Interviewer: How does an antibody grip a surface where greasy side chains sit among acids, bases and amides? That is the problem on the ribonuclease P protein component from a Bacteroidales bacterium.

The target sequence is: MYKFPKSERLCSKIEIAKLFSSKDGFLNYPLSVKFHVNESQSPKVKLVIVSPKKYQRLSISRNRIKRLIREAYRLNSQEIKDFSSGNKINIYFAFSFVSQQMVEFDKINIVVSKSLTRIINELKQRIENNNQIDK

The starting antibody Fv is: VH: QVQLLQSGAELVRPGASVTLSCKASGYNFTVSNMHWVKQTPVRGLDWIGAFSPKKDTAASNQKVKGRAILTADKSSSTAYMELRSLTSEDSAVYYCTRGPNLIFEAVWGTGTTVTVSS VL: DVLMTQTPLSLPVSLGGQASISCRSSQSLLDSDGDNLLEWYLQKPGQSPKLLIYKASNLASGVPDRFSGSGSGTDFTLKISRVETEDLGVYYCFQTYKSPRTFGGGTKLEIK

In silico complex, binder last:
């Protein structure tokens, strides 16, 4: 059984609404990714996992996909946590599974890893753009 | 809380130099540039320049080129501005500031009053 | 340098009234991402400036919604509905599009 600590779950209705209204996101098939960041003195990384009925009708299938995504996140989350704490920013994000086909763990693991790296890289670009002083 | 604490008031003679300090706390000093702004009653706010702690580089307004030296000490999270060859026109309040973006909110220092008097 | 022209220089207003401040730049502040790199600050007597608006129209955290910013390119407006005593001070626009970054000359908001 996979553990997903409560401290890493995005539970606030207000923050979930901000996250899904965010302009920040991308598709890394079979995951649709949304993310939101802000400055914090107590930085946290929090995730919500979504498996819409539109793509997977059976609750067993949706629960399996969620478990696979949680485990992939657990295995790949250290770098984004370090980035969050090192820069004192909250990073809130959603993984939505948007495939009608079931996908094996190896594929989920690669896509989760690449998605987390992409979030980090996009945030690094924002920090670098903010630091331009000679244009 | 993010804070920028500036050094105390300075009384200096024309032709001298002064170094102002701005100590940052509550954030990663290297994630944003530090800007310096001059304020006088007549001219209002004037941007002097900025220092990038990450790149270890500075840019300054051409109006103060060569007289304002912007530096920082990453280990103490402190930005510095040295003003050289002071005249009475340099009498002002000087602020350090971290400007806003999509991630980091604006923060202004407490201000340092410099009085140049003969 | 980008010249920033604020009008009026002094703006007397009644409490509860509306205020409108104009800022014009000598060149467009619109960047390639479609953002207007224009900020509005308020400096109350004896205090450091505080950010009100960034990217022309976005309220900074903790700023009441009676403040609004609008405009694009070279013409920008700050509006205050229902002016309160804590709104009094000097307002500045500031462009971050080109170095050197430049402020407007300021607008003093004061009670009639």

Designer: It has to cover the nonpolar parts while finding partners for the polar groups it buries. All structures and binding effects here are computed, not measured, and may be mistaken. Numbering runs sequentially along each chain. I call antibody residues heavy or light; the rest are the target's.

Interviewer: The first mutant has serine in place of heavy Lys54, arginine in place of heavy Lys55 and glycine in place of heavy Phe104. What happens?

Designer: Both lysines start in salt bridges with the target's Glu128, and the phenylalanine rests against Glu39, Ile89 and Ile127. The result is a large predicted loss. Arginine keeps its bridge, but serine and glycine make no lasting contact. Either the missing ring or the missing charge could be responsible.

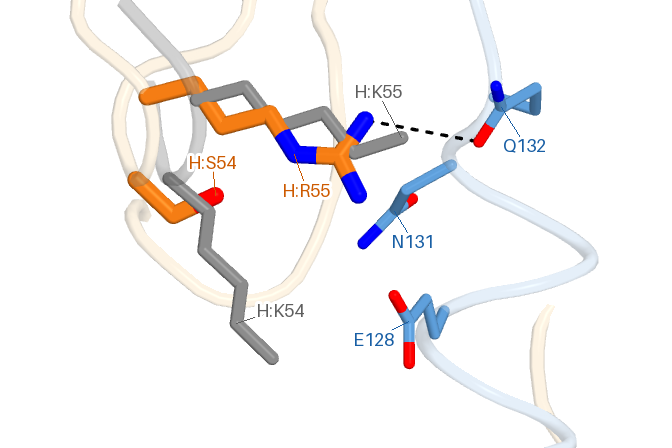
Arginine in place of heavy Lys55 and serine in place of heavy Lys54, with old side chains gray, new ones orange, and target Glu128, Asn131 and Gln132 blue. The close-ups each come from a single predicted structure, whose polar contacts are dashed; the text follows the consensus of the predictions, so the two can differ.

Interviewer: What about phenylalanine in place of both heavy Ala50 and heavy Ile103, with methionine in place of heavy Phe104?

Designer: The alanine touches Ile133, the isoleucine meets Val37, Arg126 and Ile127, and heavy Phe104 sits as before. Predicted affinity decreases sharply. Heavy Phe50 meets Asp134 instead, heavy Phe103 covers Val37, Ile89 and Ile127, and methionine retains only Glu39. The nonpolar fit may suffer, though no single replacement can be blamed.

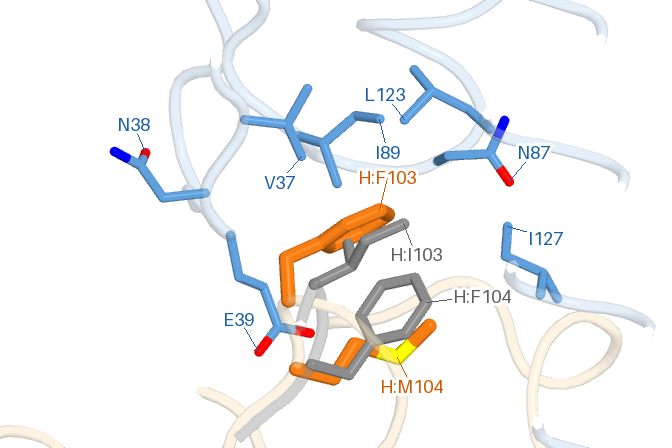
Phenylalanine in place of heavy Ile103 and methionine in place of heavy Phe104, with target Val37, Glu39, Ile89 and Ile127.

Interviewer: And phenylalanine in place of heavy Asn28?

Designer: This CDR-H1 asparagine hydrogen-bonds to the backbone of Gly86. The replacement is predicted to diminish binding. The ring only grazes Gly86 and Lys88, and heavy Val31 loses its backbone bond to Asn131. Apparently a polar contact is traded for very little packing.

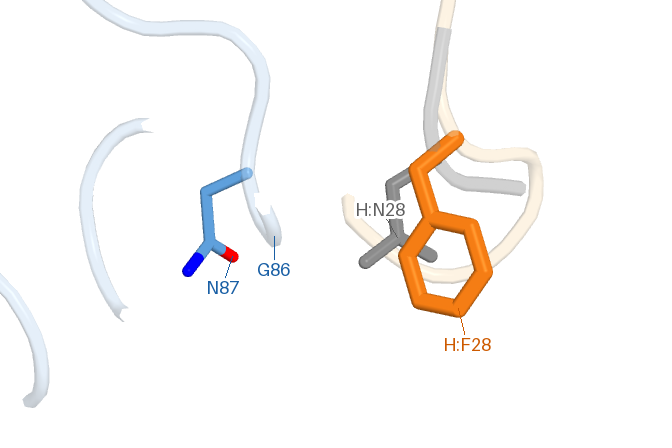
Phenylalanine in place of heavy Asn28, with target Gly86 and Asn87.

Interviewer: How does serine in place of heavy Gly26 fare?

Designer: The glycine, in the same loop, bonds to Gln41 through its backbone. Serine brings a predicted gain, and this mutant becomes the working design. That bond stays, while heavy Asn28 adds one to Asn87, heavy Val31 meets Ile127, and heavy Asn33 bonds to the Asn130 backbone. Being less flexible than glycine, serine may settle the loop against the target.

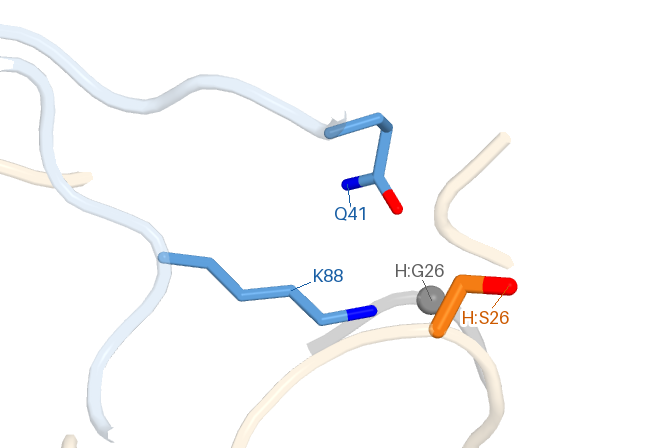
Serine in place of heavy Gly26, with target Gln41 and Lys88.

Interviewer: What does glutamate in place of light Lys98 do?

Designer: That CDR-L3 lysine has no persistent target contact. Predicted affinity decreases. Glutamate makes none either, but heavy Ser52 and heavy Lys55 lose contacts with Asn131, and heavy Glu105 loses one with Glu39. The contacts don't explain how the effect travels.

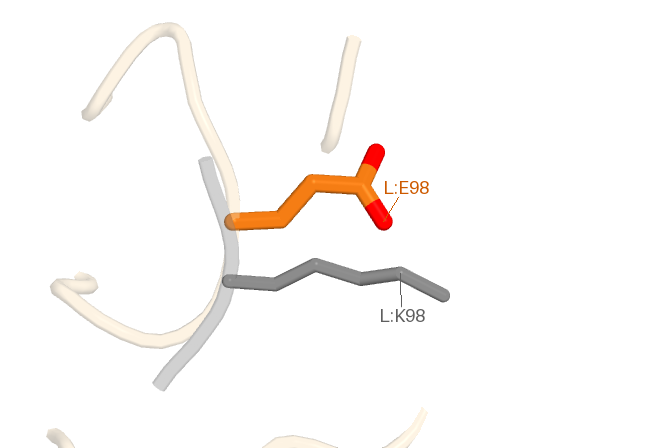
Glutamate in place of light Lys98, with no target residue near enough to draw.

Interviewer: And tryptophan in place of heavy Phe104?

Designer: In the working design, this CDR-H3 ring lies against Glu39 and Ile89. Tryptophan is predicted to be very damaging. It touches Glu39 and Ile127 but leaves Ile89, and hydrogen bonds to Asn87 and Asn131 disappear, despite some new contacts elsewhere. The larger ring probably shifts the neighboring loops.

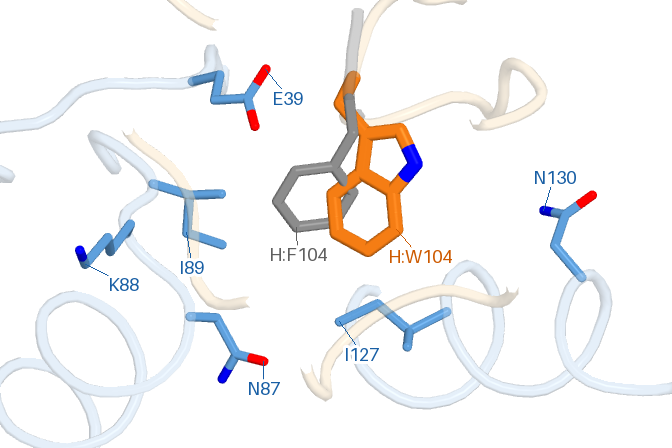
Tryptophan in place of heavy Phe104, with target Glu39, Ile89 and Ile127.

Interviewer: What about aspartate in place of heavy Lys55?

Designer: This CDR-H2 lysine pairs with Glu128 and leans on Asn131. There is a predicted loss. Aspartate merely brushes Asn131, and the salt bridge is gone, which suggests that positive charge is useful opposite Glu128.

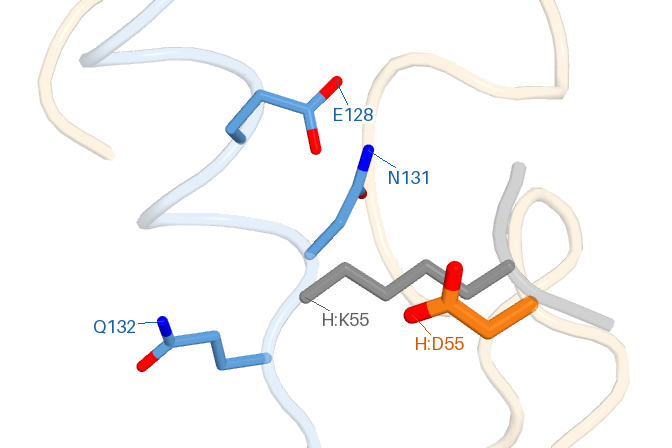
Aspartate in place of heavy Lys55, with target Glu128, Asn131 and Gln132.

Interviewer: And alanine in place of heavy Asn33?

Designer: This CDR-H1 side chain bonds to the backbones of Asn130 and Gln132 and touches Asn131, while its main chain also bonds to Asn130. Alanine is predicted to boost binding and joins the working design. Its backbone bonds to both Asn130 and Asn131, and heavy Ala50 meets Ile133. A small side chain may let the main chains fit together without the cost of burying an amide.

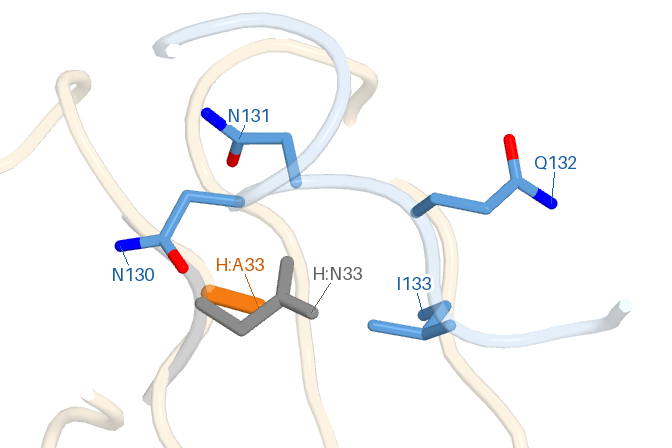
Alanine in place of heavy Asn33, with target Asn130, Asn131, Gln132 and Ile133.

Interviewer: What comes of tryptophan in place of heavy Ala59?

Designer: The alanine, in CDR-H2, contacts Ile133 and Asp134. Tryptophan is predicted to be tolerated, without benefit, so alanine stays. The ring keeps only Ile133, and light Asp31 reaches Lys135, while heavy Lys55 loses a bond to Gln132. Such changes may cancel out.

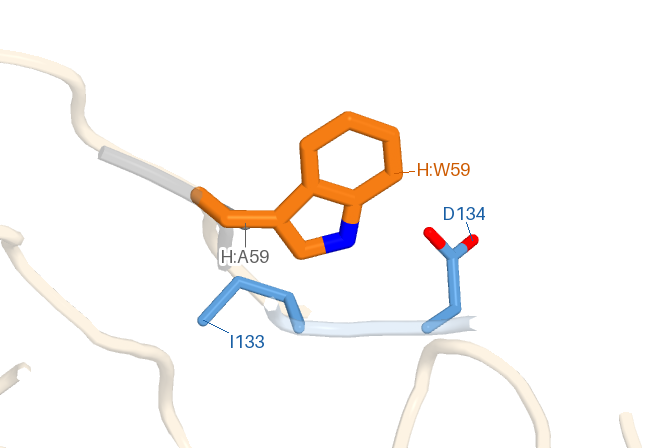
Tryptophan in place of heavy Ala59, with target Ile133 and Asp134.

Interviewer: And leucine in place of heavy Tyr27?

Designer: This CDR-H1 tyrosine only skims Glu39 and Lys88. The predicted loss is large. Leucine skims Glu39 and Gln41, and bonds from heavy Thr30 to Asn131 and heavy Lys55 to Gln132 vanish. Its own contacts explain little; perhaps tyrosine supports the loop's shape.

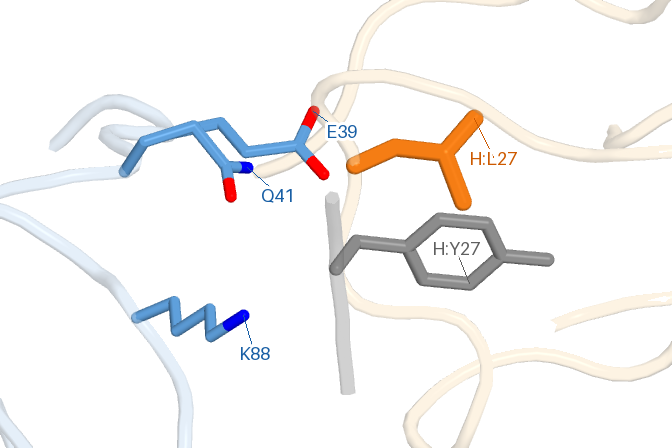
Leucine in place of heavy Tyr27, with target Glu39, Gln41 and Lys88.

Interviewer: How about lysine in place of heavy Glu105?

Designer: This CDR-H3 glutamate hardly reaches Glu39. Predicted affinity is essentially unchanged, and the replacement is not kept. Lysine bonds to Glu39 through its backbone but forms no salt bridge, which may be why reversing the charge matters little.

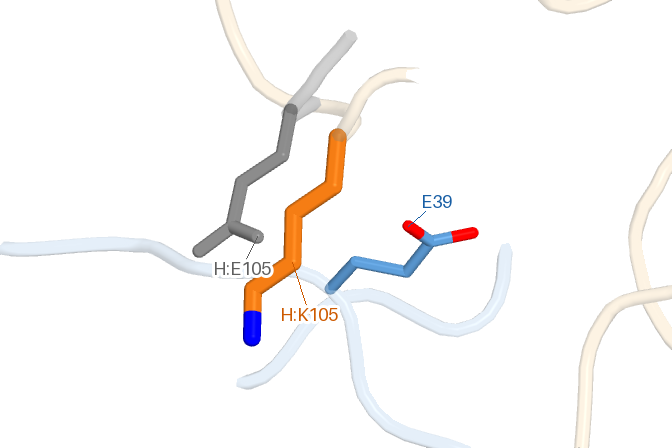
Lysine in place of heavy Glu105, with target Glu39.

Interviewer: And histidine in place of heavy Tyr27?

Designer: Again the tyrosine starts in faint contact with Glu39 and Lys88. Histidine is predicted to diminish binding greatly. It grazes Glu39, and although heavy Asn28 gains contacts, heavy Thr30 again loses its bond to Asn131. If tyrosine braces the loop, a smaller polar ring seems no substitute.

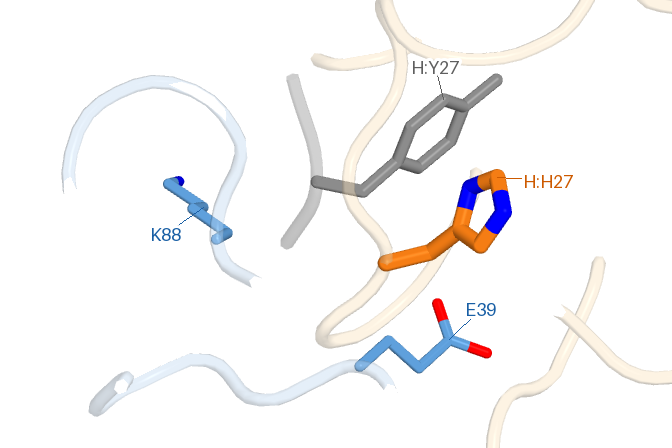
Histidine in place of heavy Tyr27, with target Glu39 and Lys88.

Interviewer: What does leucine in place of heavy Ile103 do?

Designer: This CDR-H3 isoleucine now nestles among Val37, Ile89, Leu123 and Arg126. Predicted affinity decreases. Leucine touches Leu123, Arg126 and Ile127 on the helix but gives up the strand residues Val37 and Ile89. Isoleucine's branching probably spans the two surfaces better.

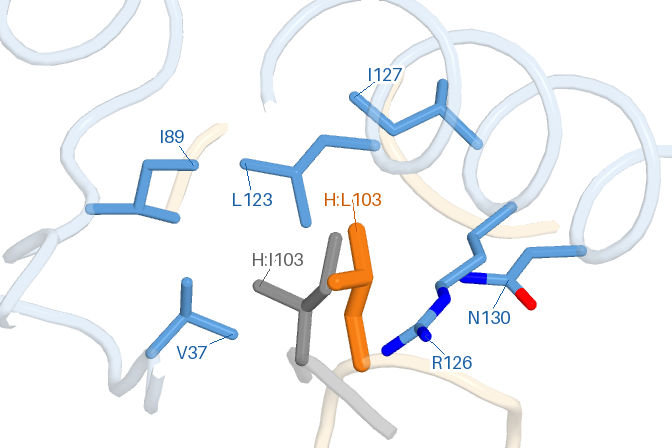
Leucine in place of heavy Ile103, with target Val37, Ile89, Leu123, Arg126 and Ile127.

Interviewer: What about leucine in place of heavy Phe51, serine in place of heavy Asn101 and aspartate in place of heavy Leu102?

Designer: The CDR-H2 phenylalanine brushes Ile133. In CDR-H3, the asparagine bonds to the Arg126 backbone and touches Asn130, while heavy Leu102 rests on Arg126. The combination is predicted to be advantageous, and all three enter the working design. Heavy Ser101 hydrogen-bonds to Asn130, heavy Leu51 brushes Ile133, and heavy Asp102 has no stable partner. The new bond may help, but the effects can't be separated.

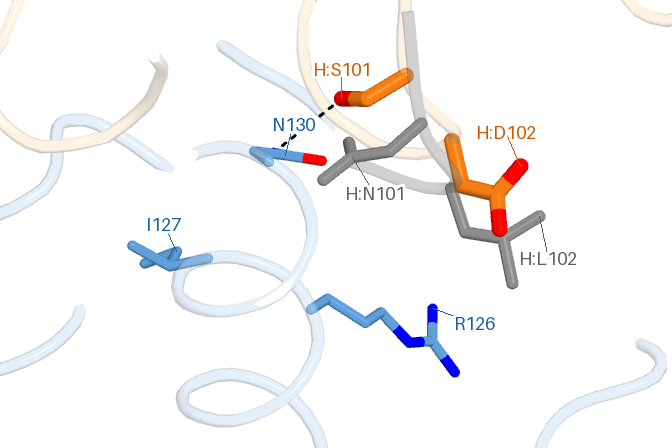
Serine in place of heavy Asn101 and aspartate in place of heavy Leu102, with target Arg126, Ile127 and Asn130.

Interviewer: And asparagine in place of heavy Ser52, arginine in place of heavy Lys55 and glutamine in place of heavy Ala58?

Designer: In CDR-H2, the serine bonds to Asn131, the lysine engages Glu128 and Gln132, and the alanine grazes Ile133. Predicted binding holds about level, so the working design stands. Asparagine bonds to the Asn131 backbone and touches Ile133, arginine keeps the salt bridge but not the Gln132 bond, and glutamine remains peripheral. Similar chemistry appears to do similar work.

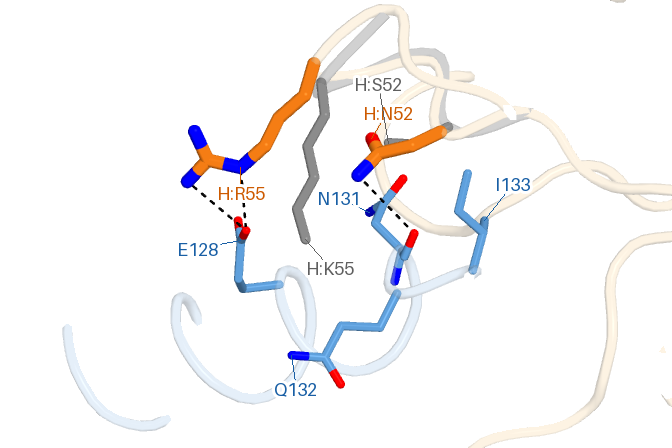
Asparagine in place of heavy Ser52 and arginine in place of heavy Lys55, with target Glu128, Asn131, Gln132 and Ile133.

Interviewer: Which design comes out best overall?

Designer: The one carrying Ser26, Ala33, Leu51, Ser101 and Asp102 in the heavy chain. It shows a large predicted gain over the start, with a confidently modelled interface.

Its sequence is: VH: QVQLLQSGAELVRPGASVTLSCKASSYNFTVSAMHWVKQTPVRGLDWIGALSPKKDTAASNQKVKGRAILTADKSSSTAYMELRSLTSEDSAVYYCTRGPSDIFEAVWGTGTTVTVSS VL: DVLMTQTPLSLPVSLGGQASISCRSSQSLLDSDGDNLLEWYLQKPGQSPKLLIYKASNLASGVPDRFSGSGSGTDFTLKISRVETEDLGVYYCFQTYKSPRTFGGGTKLEIK

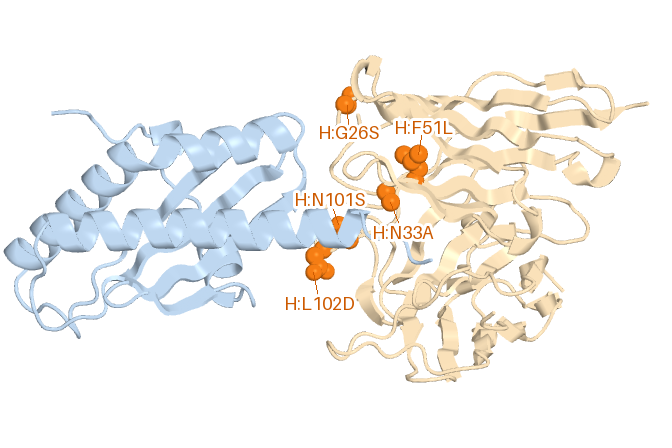
The final complex, with the target pale blue, the binder pale orange, and side chains that differ from the start as orange spheres.

Interviewer: So what does this target want from a binder?

Designer: The predictions favor a closely fitted nonpolar center, with heavy Ile103 spanning strand and helix and heavy Phe104 against Glu39 and Ile89. Around it they favor positive charges facing acids: heavy Lys55 at Glu128 and heavy Arg98 at Glu39. Small residues at heavy 33, 52 and 101 hydrogen-bond to Asn130 and Asn131, while heavy Ser26 holds Gln41 and heavy Asn28 holds Gly86 and Asn87.

They argue against reshaping heavy 103 or 104, putting phenylalanine at heavy 28, or placing an acid at heavy 55 or light 98. They also favor keeping heavy Tyr27, however little of the target it touches.